Client: The target is a PqqD family protein from Blastococcus sp. TF02A_35: MEKEVEKPEKAFDARVSAQGDTLLLVRRGEAYELDAVAGLIWRHCDGTKTVEDIATVIAAEYDVSLDDAKADARELVAQLARMGLVE

The starting nanobody, numbered sequentially along its chain, is: QVQLQESGGGLVQSGGSLRLSCAASRNIISLYAMGWYRQAPGNQRELVASIRFFGRTNYVDSVKGRFTISRDIAENTVYLQMNSLNPEDTAVYYCKGTLLKDSSTDDYWGKGTQVTVSS

The two are predicted to dock like this:
Amino acid sequence: MEKEVEKPEKAFDARVSAQGDTLLLVRRGEAYELDAVAGLIWRHCDGTKTVEDIATVIAAEYDVSLDDAKADARELVAQLARMGLVE
Amino acid sequence: QVQLQESGGGLVQSGGSLRLSCAASRNIISLYAMGWYRQAPGNQRELVASIRFFGRTNYVDSVKGRFTISRDIAENTVYLQMNSLNPEDTAVYYCKGTLLKDSSTDDYWGKGTQVTVSS
């Protein structure tokens, strides 16, 4: 019963940390490995873009269809929201 | 460490269906690609199906039209719906996950789940 986030925004206490070539998303002492694609999506969670807007950025960056980018972005943002990393 | 946990294997009659699941551990946000491989006794492990970001899927020819791979990115879980099973599908099925980094990739494997299809 989780509400869809309309314009996802990074949690104010979340940050990205680099450990060699590994990217970590860190919040409240918890660290999560961040895939390069997930990293791009998370960077665009700035409170001003819908998932559709983020998908447009992803589609252009990776030269993929907007529909595929929308589907993946929506699901990833839901994951981030469940983990408390976006609001 | 990323850990992958398979479930859904078992014994089924020919013509039947099974659905395999594989969940990645919670210390990873997502995996660039996930998929299923299988290994029957005396054979090498072979690709069955894979799915990567942006809806790109790949299937070995022998399962096309019968198996469907799907992914729930929010749950970090991949599924394999196996329909119209026949004894040739009998194997241990392994989940594979790939994490995409800036200059490299990491591959992870599950322990495997047995699928047995009886005549």
């Amino acid at each position: 019963m989780e509400k869809e986030v309309e314009k996802p925004e990074k949690a104010f206490d979340a940050r990205v940390s680099a450990q060699g070539d590994t990217l970590l998303l860190v919040r409240r002492g918890e660290a999560y490995e961040l895939d390069a694609v997930a990293g791009l999506i998370w960077r665009h969670c700035d409170g001003t873009k819908t998932v559709e807007d983020i998908a447009t950025v992803i589609a252009a960056e990776y030269d993929v269809s907007l529909d595929d980018a929308k589907a993946d972005a929506r699901e990833l943002v839901a994951q981030l929201a469940r983990m408390g990393l976006v609001e | 460490q990323v850990q992958l946990q398979e479930s859904g294997g078992g014994l089924v009659q020919s013509g039947g269906s099974l659905r395999l699941s594989c969940a990645a551990s919670r210390n990873i946000i997502s995996l660039y690609a996930m998929g299923w491989y299988r290994q029957a006794p005396g054979n090498q492990r072979e690709l069955v199906a894979s799915i990567r970001f942006f809806g790109r899927t790949n299937y070995v020819d022998s399962v096309k039209g019968r198996f469907t791979i799907s992914r729930d990115i929010a749950e970090n879980t991949v599924y394999l719906q196996m329909n119209s099973l026949n004894p040739e599908d009998t194997a241990v099925y392994y989940c594979k996950g790939t994490l995409l980094k800036d200059s490299s990739t990491d591959d992870y494997w599950g322990k495997g789940t047995q699928v047995t299809v009886s005549s």

Consultant: All structures and binding effects here are computed predictions, not measurements.

Client: What does L to P at position 99 of the binder do? This CDR3 leucine rests against target D35.

Consultant: The design ranks far worse, with no reliable binding pose. Proline restricts the backbone and lacks an amide hydrogen, so it may distort the loop.

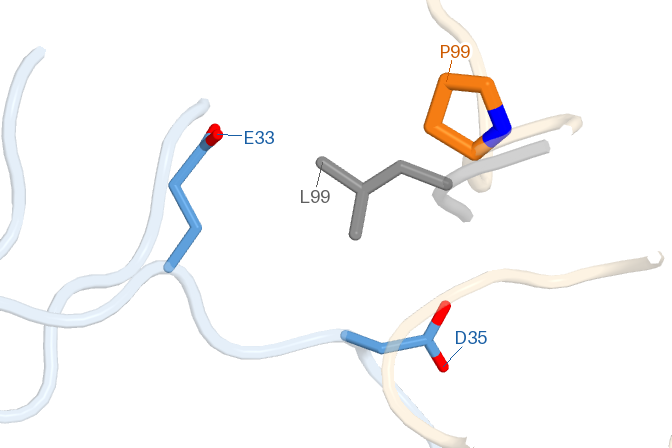
L to P at position 99 is overlaid on the earlier pose near target E33 and D35, with the old side chain gray, the new one orange and target residues blue. Dashes in these pictures mark polar contacts in a single prediction; the text goes by what most predictions agree on, which may be fewer bonds.

Client: And Y to R at position 32, in CDR1? The tyrosine's backbone hydrogen-bonds to target D35.

Consultant: The predicted effect is negative, and the binder's placement becomes uncertain. Arginine could make the same backbone bond, so the aromatic ring probably helps support this loop.

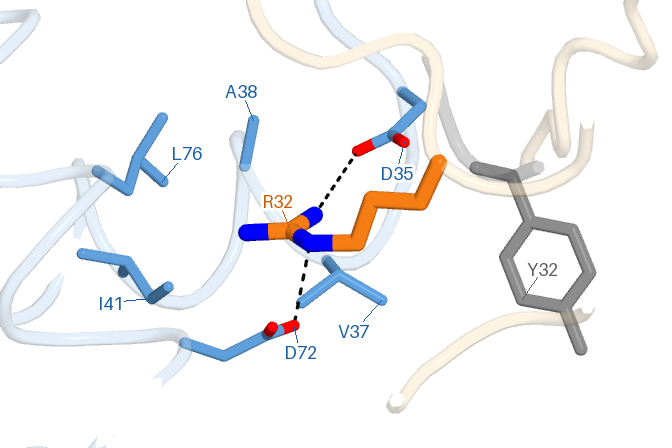
Y to R at position 32 is shown with target D35, V37 and A38.

Client: What about L to R at position 99, the leucine against target D35?

Consultant: It ranks about the same, so the starting nanobody remains the parent sequence. Arginine contacts target D35 and forms a salt bridge with target E33, while binder A74 loses contact with target Q79. These changes may cancel out.

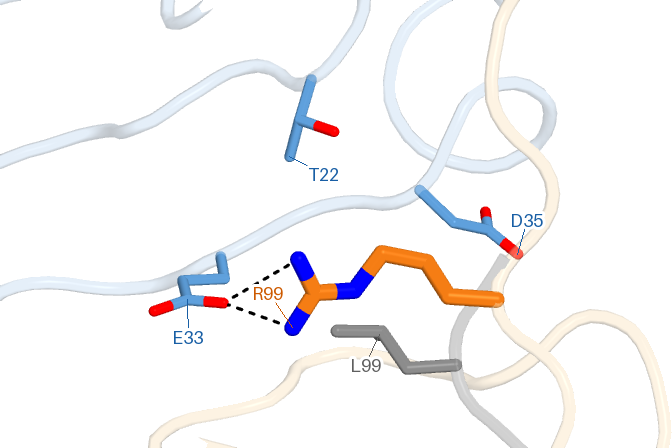
L to R at position 99 is shown with target T22, E33 and D35.

Client: In CDR2, F53 lies against target V37 and D72. How does F to G at position 53 fare?

Consultant: It is predicted to bind more weakly, without a dependable pose. Removing the ring likely costs hydrophobic contact and loosens the loop.

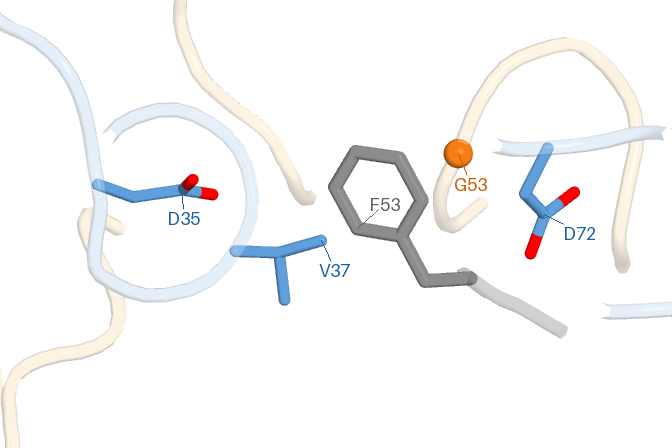
F to G at position 53 appears beside target D35, V37 and D72.

Client: S104 in CDR3 hydrogen-bonds to target D21. What about S to V at position 104?

Consultant: That is computed to be unfavorable, and no clear pose emerges. Valine has no hydroxyl to offer the aspartate, which may explain it.

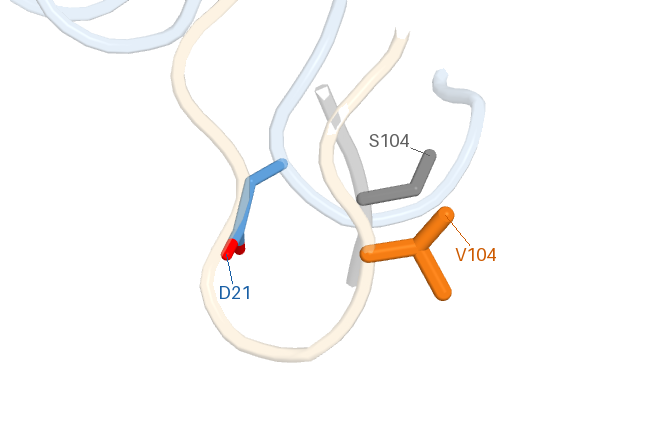
S to V at position 104 is shown with target D21.

Client: F54 in CDR2 nestles among target V37, I58, Y62, V64, D68 and A69, with a backbone hydrogen bond to target D72. What happens with F to E at position 54?

Consultant: The predicted effect is strongly negative, and the binder cannot be placed reliably. This pocket is largely nonpolar, so a carboxylate would probably pay heavily for leaving water. Target D68 and D72 may also repel it.

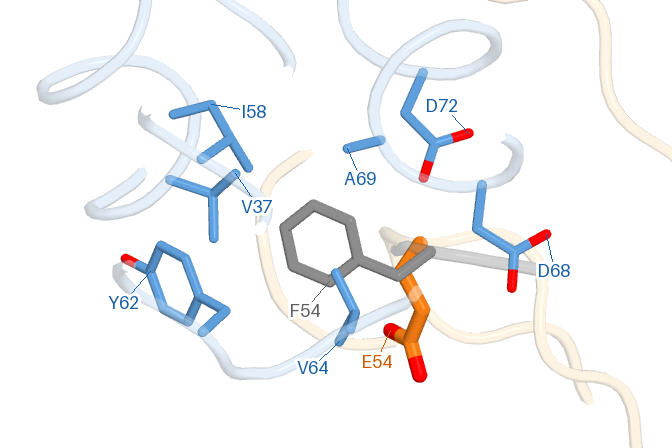
F to E at position 54 is overlaid on the earlier pose among target V37, I58, Y62 and V64.

Client: And S to I at position 104, replacing the serine bonded to target D21?

Consultant: It ranks worse, with uncertain placement. The results for isoleucine and valine, both branched and nonpolar, suggest that this spot prefers a small hydrogen-bond donor.

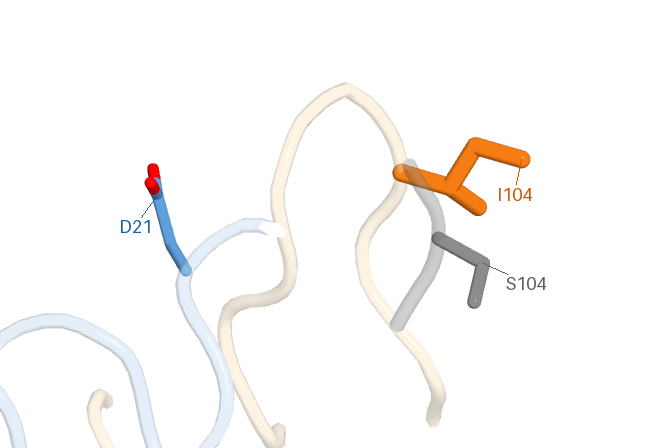
S to I at position 104 appears near target D21.

Client: L100 in CDR3 leans on target A36 and makes backbone hydrogen bonds with target D35 and A36. What does L to E at position 100 do?

Consultant: It is predicted to bind more tightly, and this design becomes the parent sequence. Glutamate keeps only the backbone bond with target A36, and binder A74 loses contact with target Q79, so the contacts don't explain the gain.

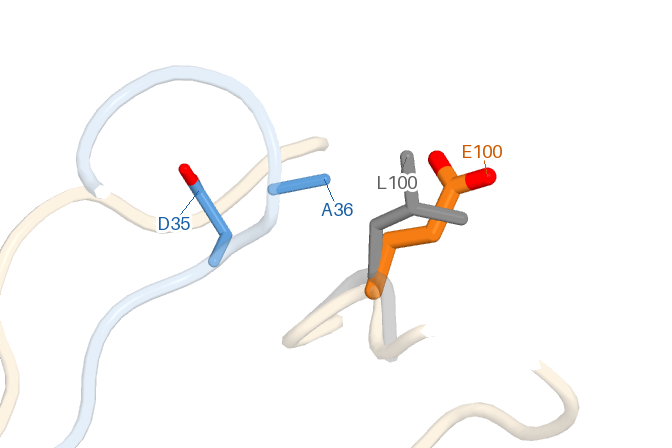
L to E at position 100 is shown with target D35 and A36.

Client: With binder E100 in place, how about I to V at position 28? That CDR1 isoleucine only grazes target E33 and Q79.

Consultant: The design ranks far worse, and its pose is unresolved. Such faint contacts don't account for so large a cost from removing one carbon. Perhaps isoleucine helps hold CDR1 in shape.

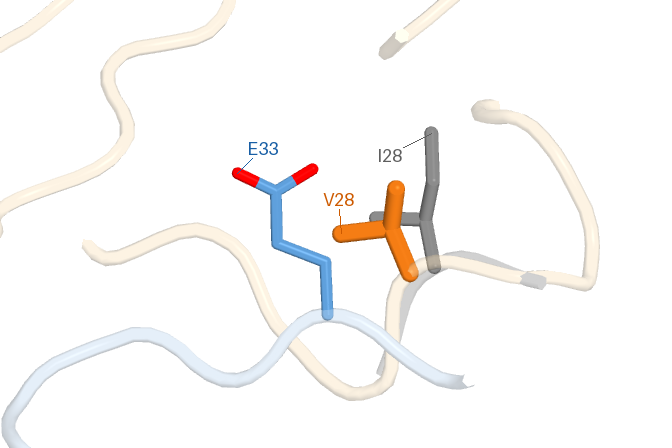
I to V at position 28 appears beside target E33.

Client: S30, also in CDR1, lightly brushes target D35, A38, L76 and Q79. What comes of S to E at position 30?

Consultant: It is computed to be highly unfavorable, with no trustworthy pose. Glutamate may be too long for this space, and it would bring a negative charge near target D35.

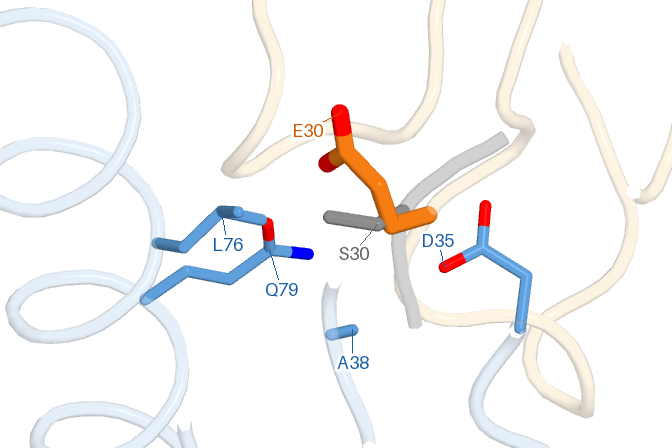
S to E at position 30 is shown with target D35, A38, L76 and Q79.

Client: What about A to E at position 33? This CDR1 alanine has no lasting contact with the target.

Consultant: The predicted effect is negative. Glutamate finds no steady partner either, but contacts disappear elsewhere: binder I29 with target L80, binder K101 with target D21, and the backbone bond from binder E100 to target A36. The larger, charged residue may shift the neighboring loops.

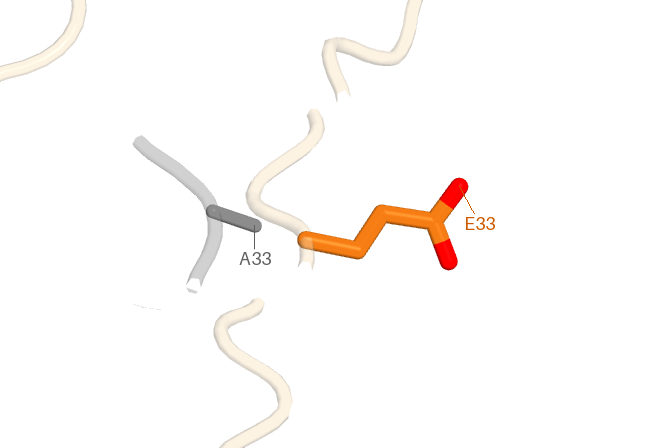
A to E at position 33 is shown with no target residue near enough to draw.

Client: How does S to R at position 30 fare, replacing the serine that skims target D35, A38, L76 and Q79?

Consultant: That design is predicted to bind much more weakly, and it has no settled placement. Since both charges fare badly here, size is the likelier problem.

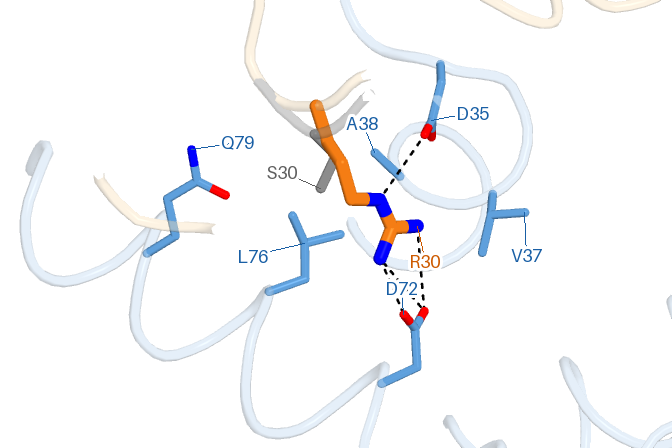
S to R at position 30 appears among target D35, A38, L76 and Q79.

Client: I29 in CDR1 sits against target Y32, L34, A38, L80 and M83, and its backbone pairs with that of target E33. What does I to S at position 29 do?

Consultant: It ranks far worse, leaving the pose in doubt. A small, polar serine probably cannot fill the hydrophobic patch that isoleucine occupies.

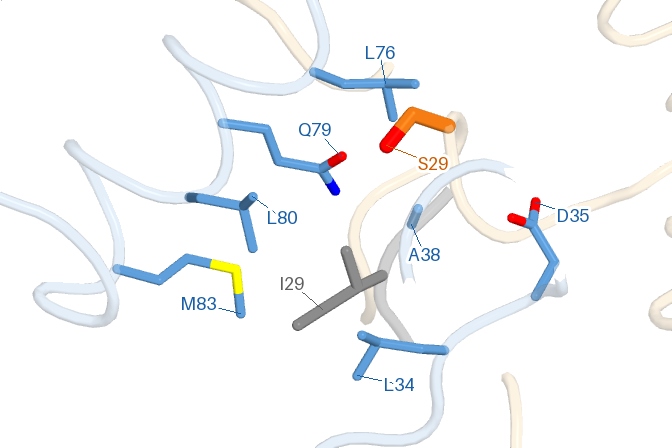
I to S at position 29 is overlaid on the earlier pose near target L34, A38, L80 and M83.

Client: And F to K at position 54? In the parent sequence, the phenylalanine contacts target I58, Y62, V64, D68, A69 and D72, with a backbone bond to the last.

Consultant: The edit is computed to be very unfavorable, and no convincing pose appears. Lysine could complement the nearby aspartates, yet it fares badly just as glutamate does. This pocket seems to need a large nonpolar group.

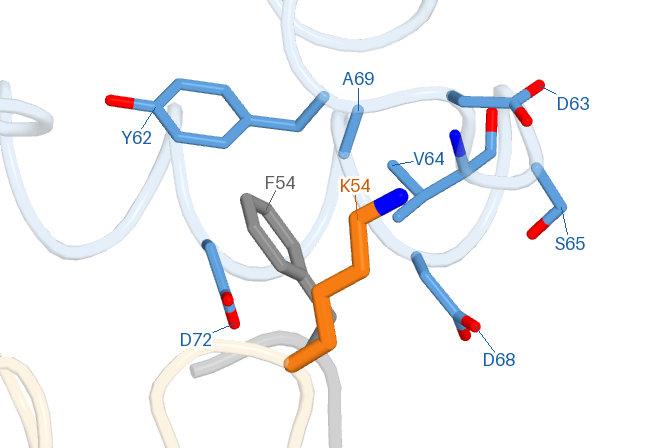
F to K at position 54 is overlaid on the earlier pose near target Y62, V64, D68 and D72.

Client: What about S to G at position 30, where serine lightly touches target D35, A38, L76 and Q79?

Consultant: The predicted effect is strongly positive, so G30 joins E100 in the parent sequence. Glycine's backbone hydrogen-bonds to target Q79. Binder I29 gains contacts with target Q79 and L85, and binder E100 gains a backbone bond to target D35. Having no side chain likely lets the loop settle closer, or adopt backbone angles that other residues resist.

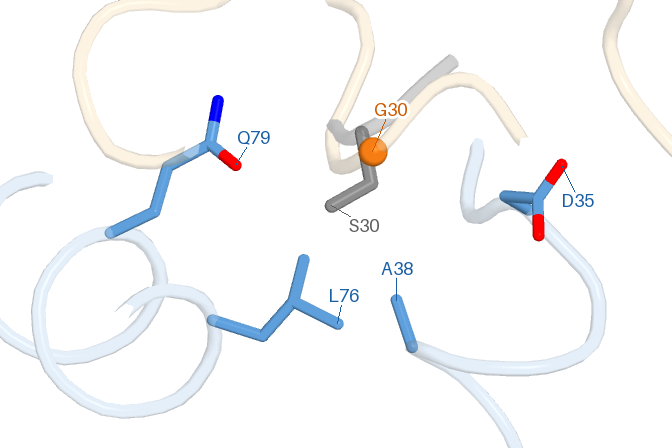
S to G at position 30 is shown with target D35, A38, L76 and Q79.

Client: How does G to I at position 30 compare, replacing the glycine bonded to target Q79?

Consultant: It ranks far worse. Isoleucine touches target D35, A38 and L76, but the backbone bonds from binder positions 28 and 30 to target Q79 vanish. Binder I29 also loses target L85, and binder Y32 loses target V37. The added bulk appears to wedge the loop away.

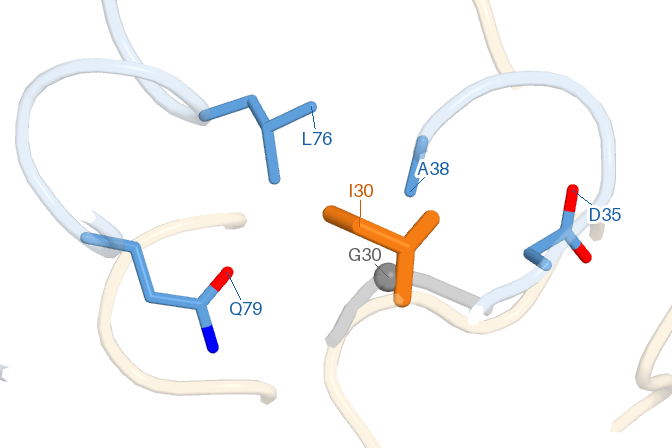
G to I at position 30 appears beside target D35, A38, L76 and Q79.

Client: D102 in CDR3 has only slight contact with target D21. What happens with D to F at position 102?

Consultant: It is predicted to bind more weakly. Phenylalanine lies against target D21 and makes backbone hydrogen bonds with it, so the contacts offer no explanation. Leaving a nonpolar ring partly exposed may be costly.

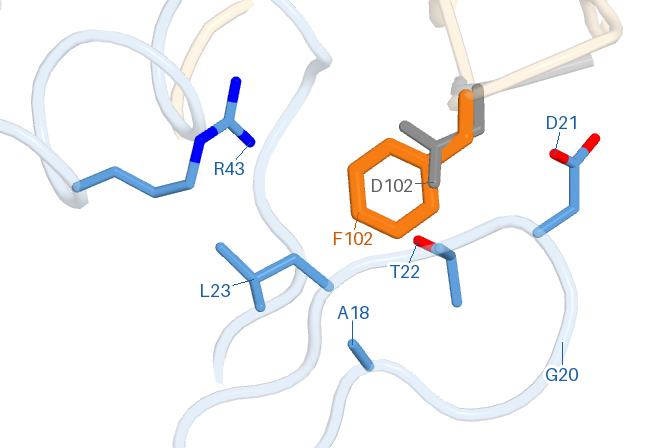
D to F at position 102 is shown with target G20, D21 and T22.

Client: And G to V at position 30, again replacing the glycine that bonds to target Q79?

Consultant: The predicted effect is strongly negative. Valine contacts target A38, but binder positions 28 and 30 lose their backbone bonds to target Q79, and binder I29 loses target Q79 and L85. Even a modest side chain seems to crowd this site.

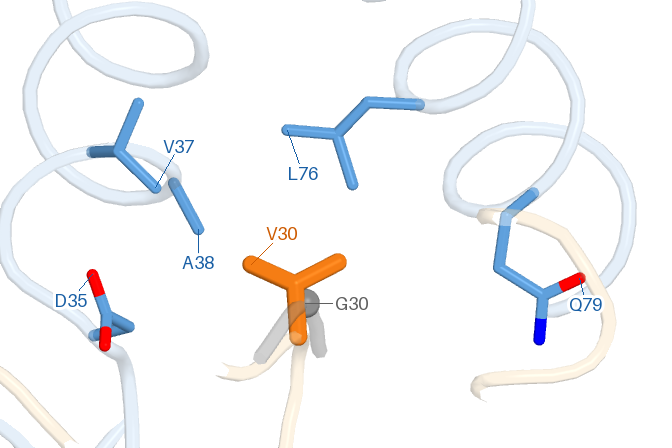
G to V at position 30 appears among target D35, A38, L76 and Q79.

Client: Which design is best overall?

Consultant: The one combining L to E at position 100 with S to G at position 30. It ranks far better than the start, and its predicted interface is moderately confident. Its sequence is: QVQLQESGGGLVQSGGSLRLSCAASRNIIGLYAMGWYRQAPGNQRELVASIRFFGRTNYVDSVKGRFTISRDIAENTVYLQMNSLNPEDTAVYYCKGTLEKDSSTDDYWGKGTQVTVSS

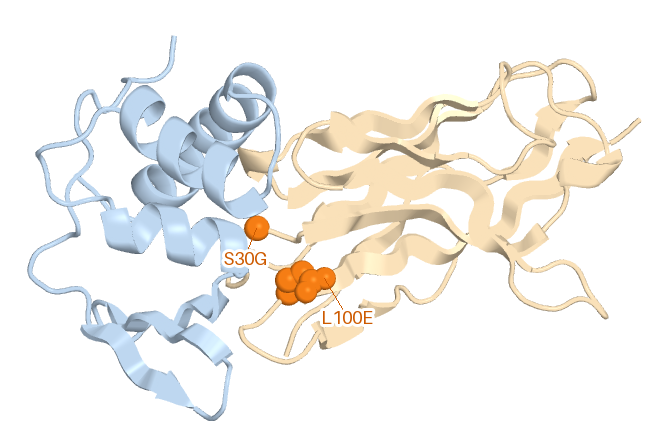
The whole final complex has the target in pale blue and the binder in pale orange, with side chains that differ from the start as orange spheres.

Client: So what does this target want from a binder?

Consultant: The predictions favor two hydrophobic anchors: binder I29 against target Y32, L34, A38 and L80, and binder F54 among target V37, I58, Y62 and V64. Around them, they favor keeping binder I28, Y32 and F53, with glycine at position 30, apparently so that CDR1 can approach target Q79.

In CDR3, they favor glutamate over leucine at position 100, for unclear reasons, and polar residues at positions 102 and 104 near target D21. Position 99 accepts leucine or arginine.

They disfavor charge at binder position 54, serine at 29, bulk at 30, glutamate at 33 and proline at 99. Extra contacts at an edited residue do not ensure tighter predicted binding, especially when its neighbors lose theirs.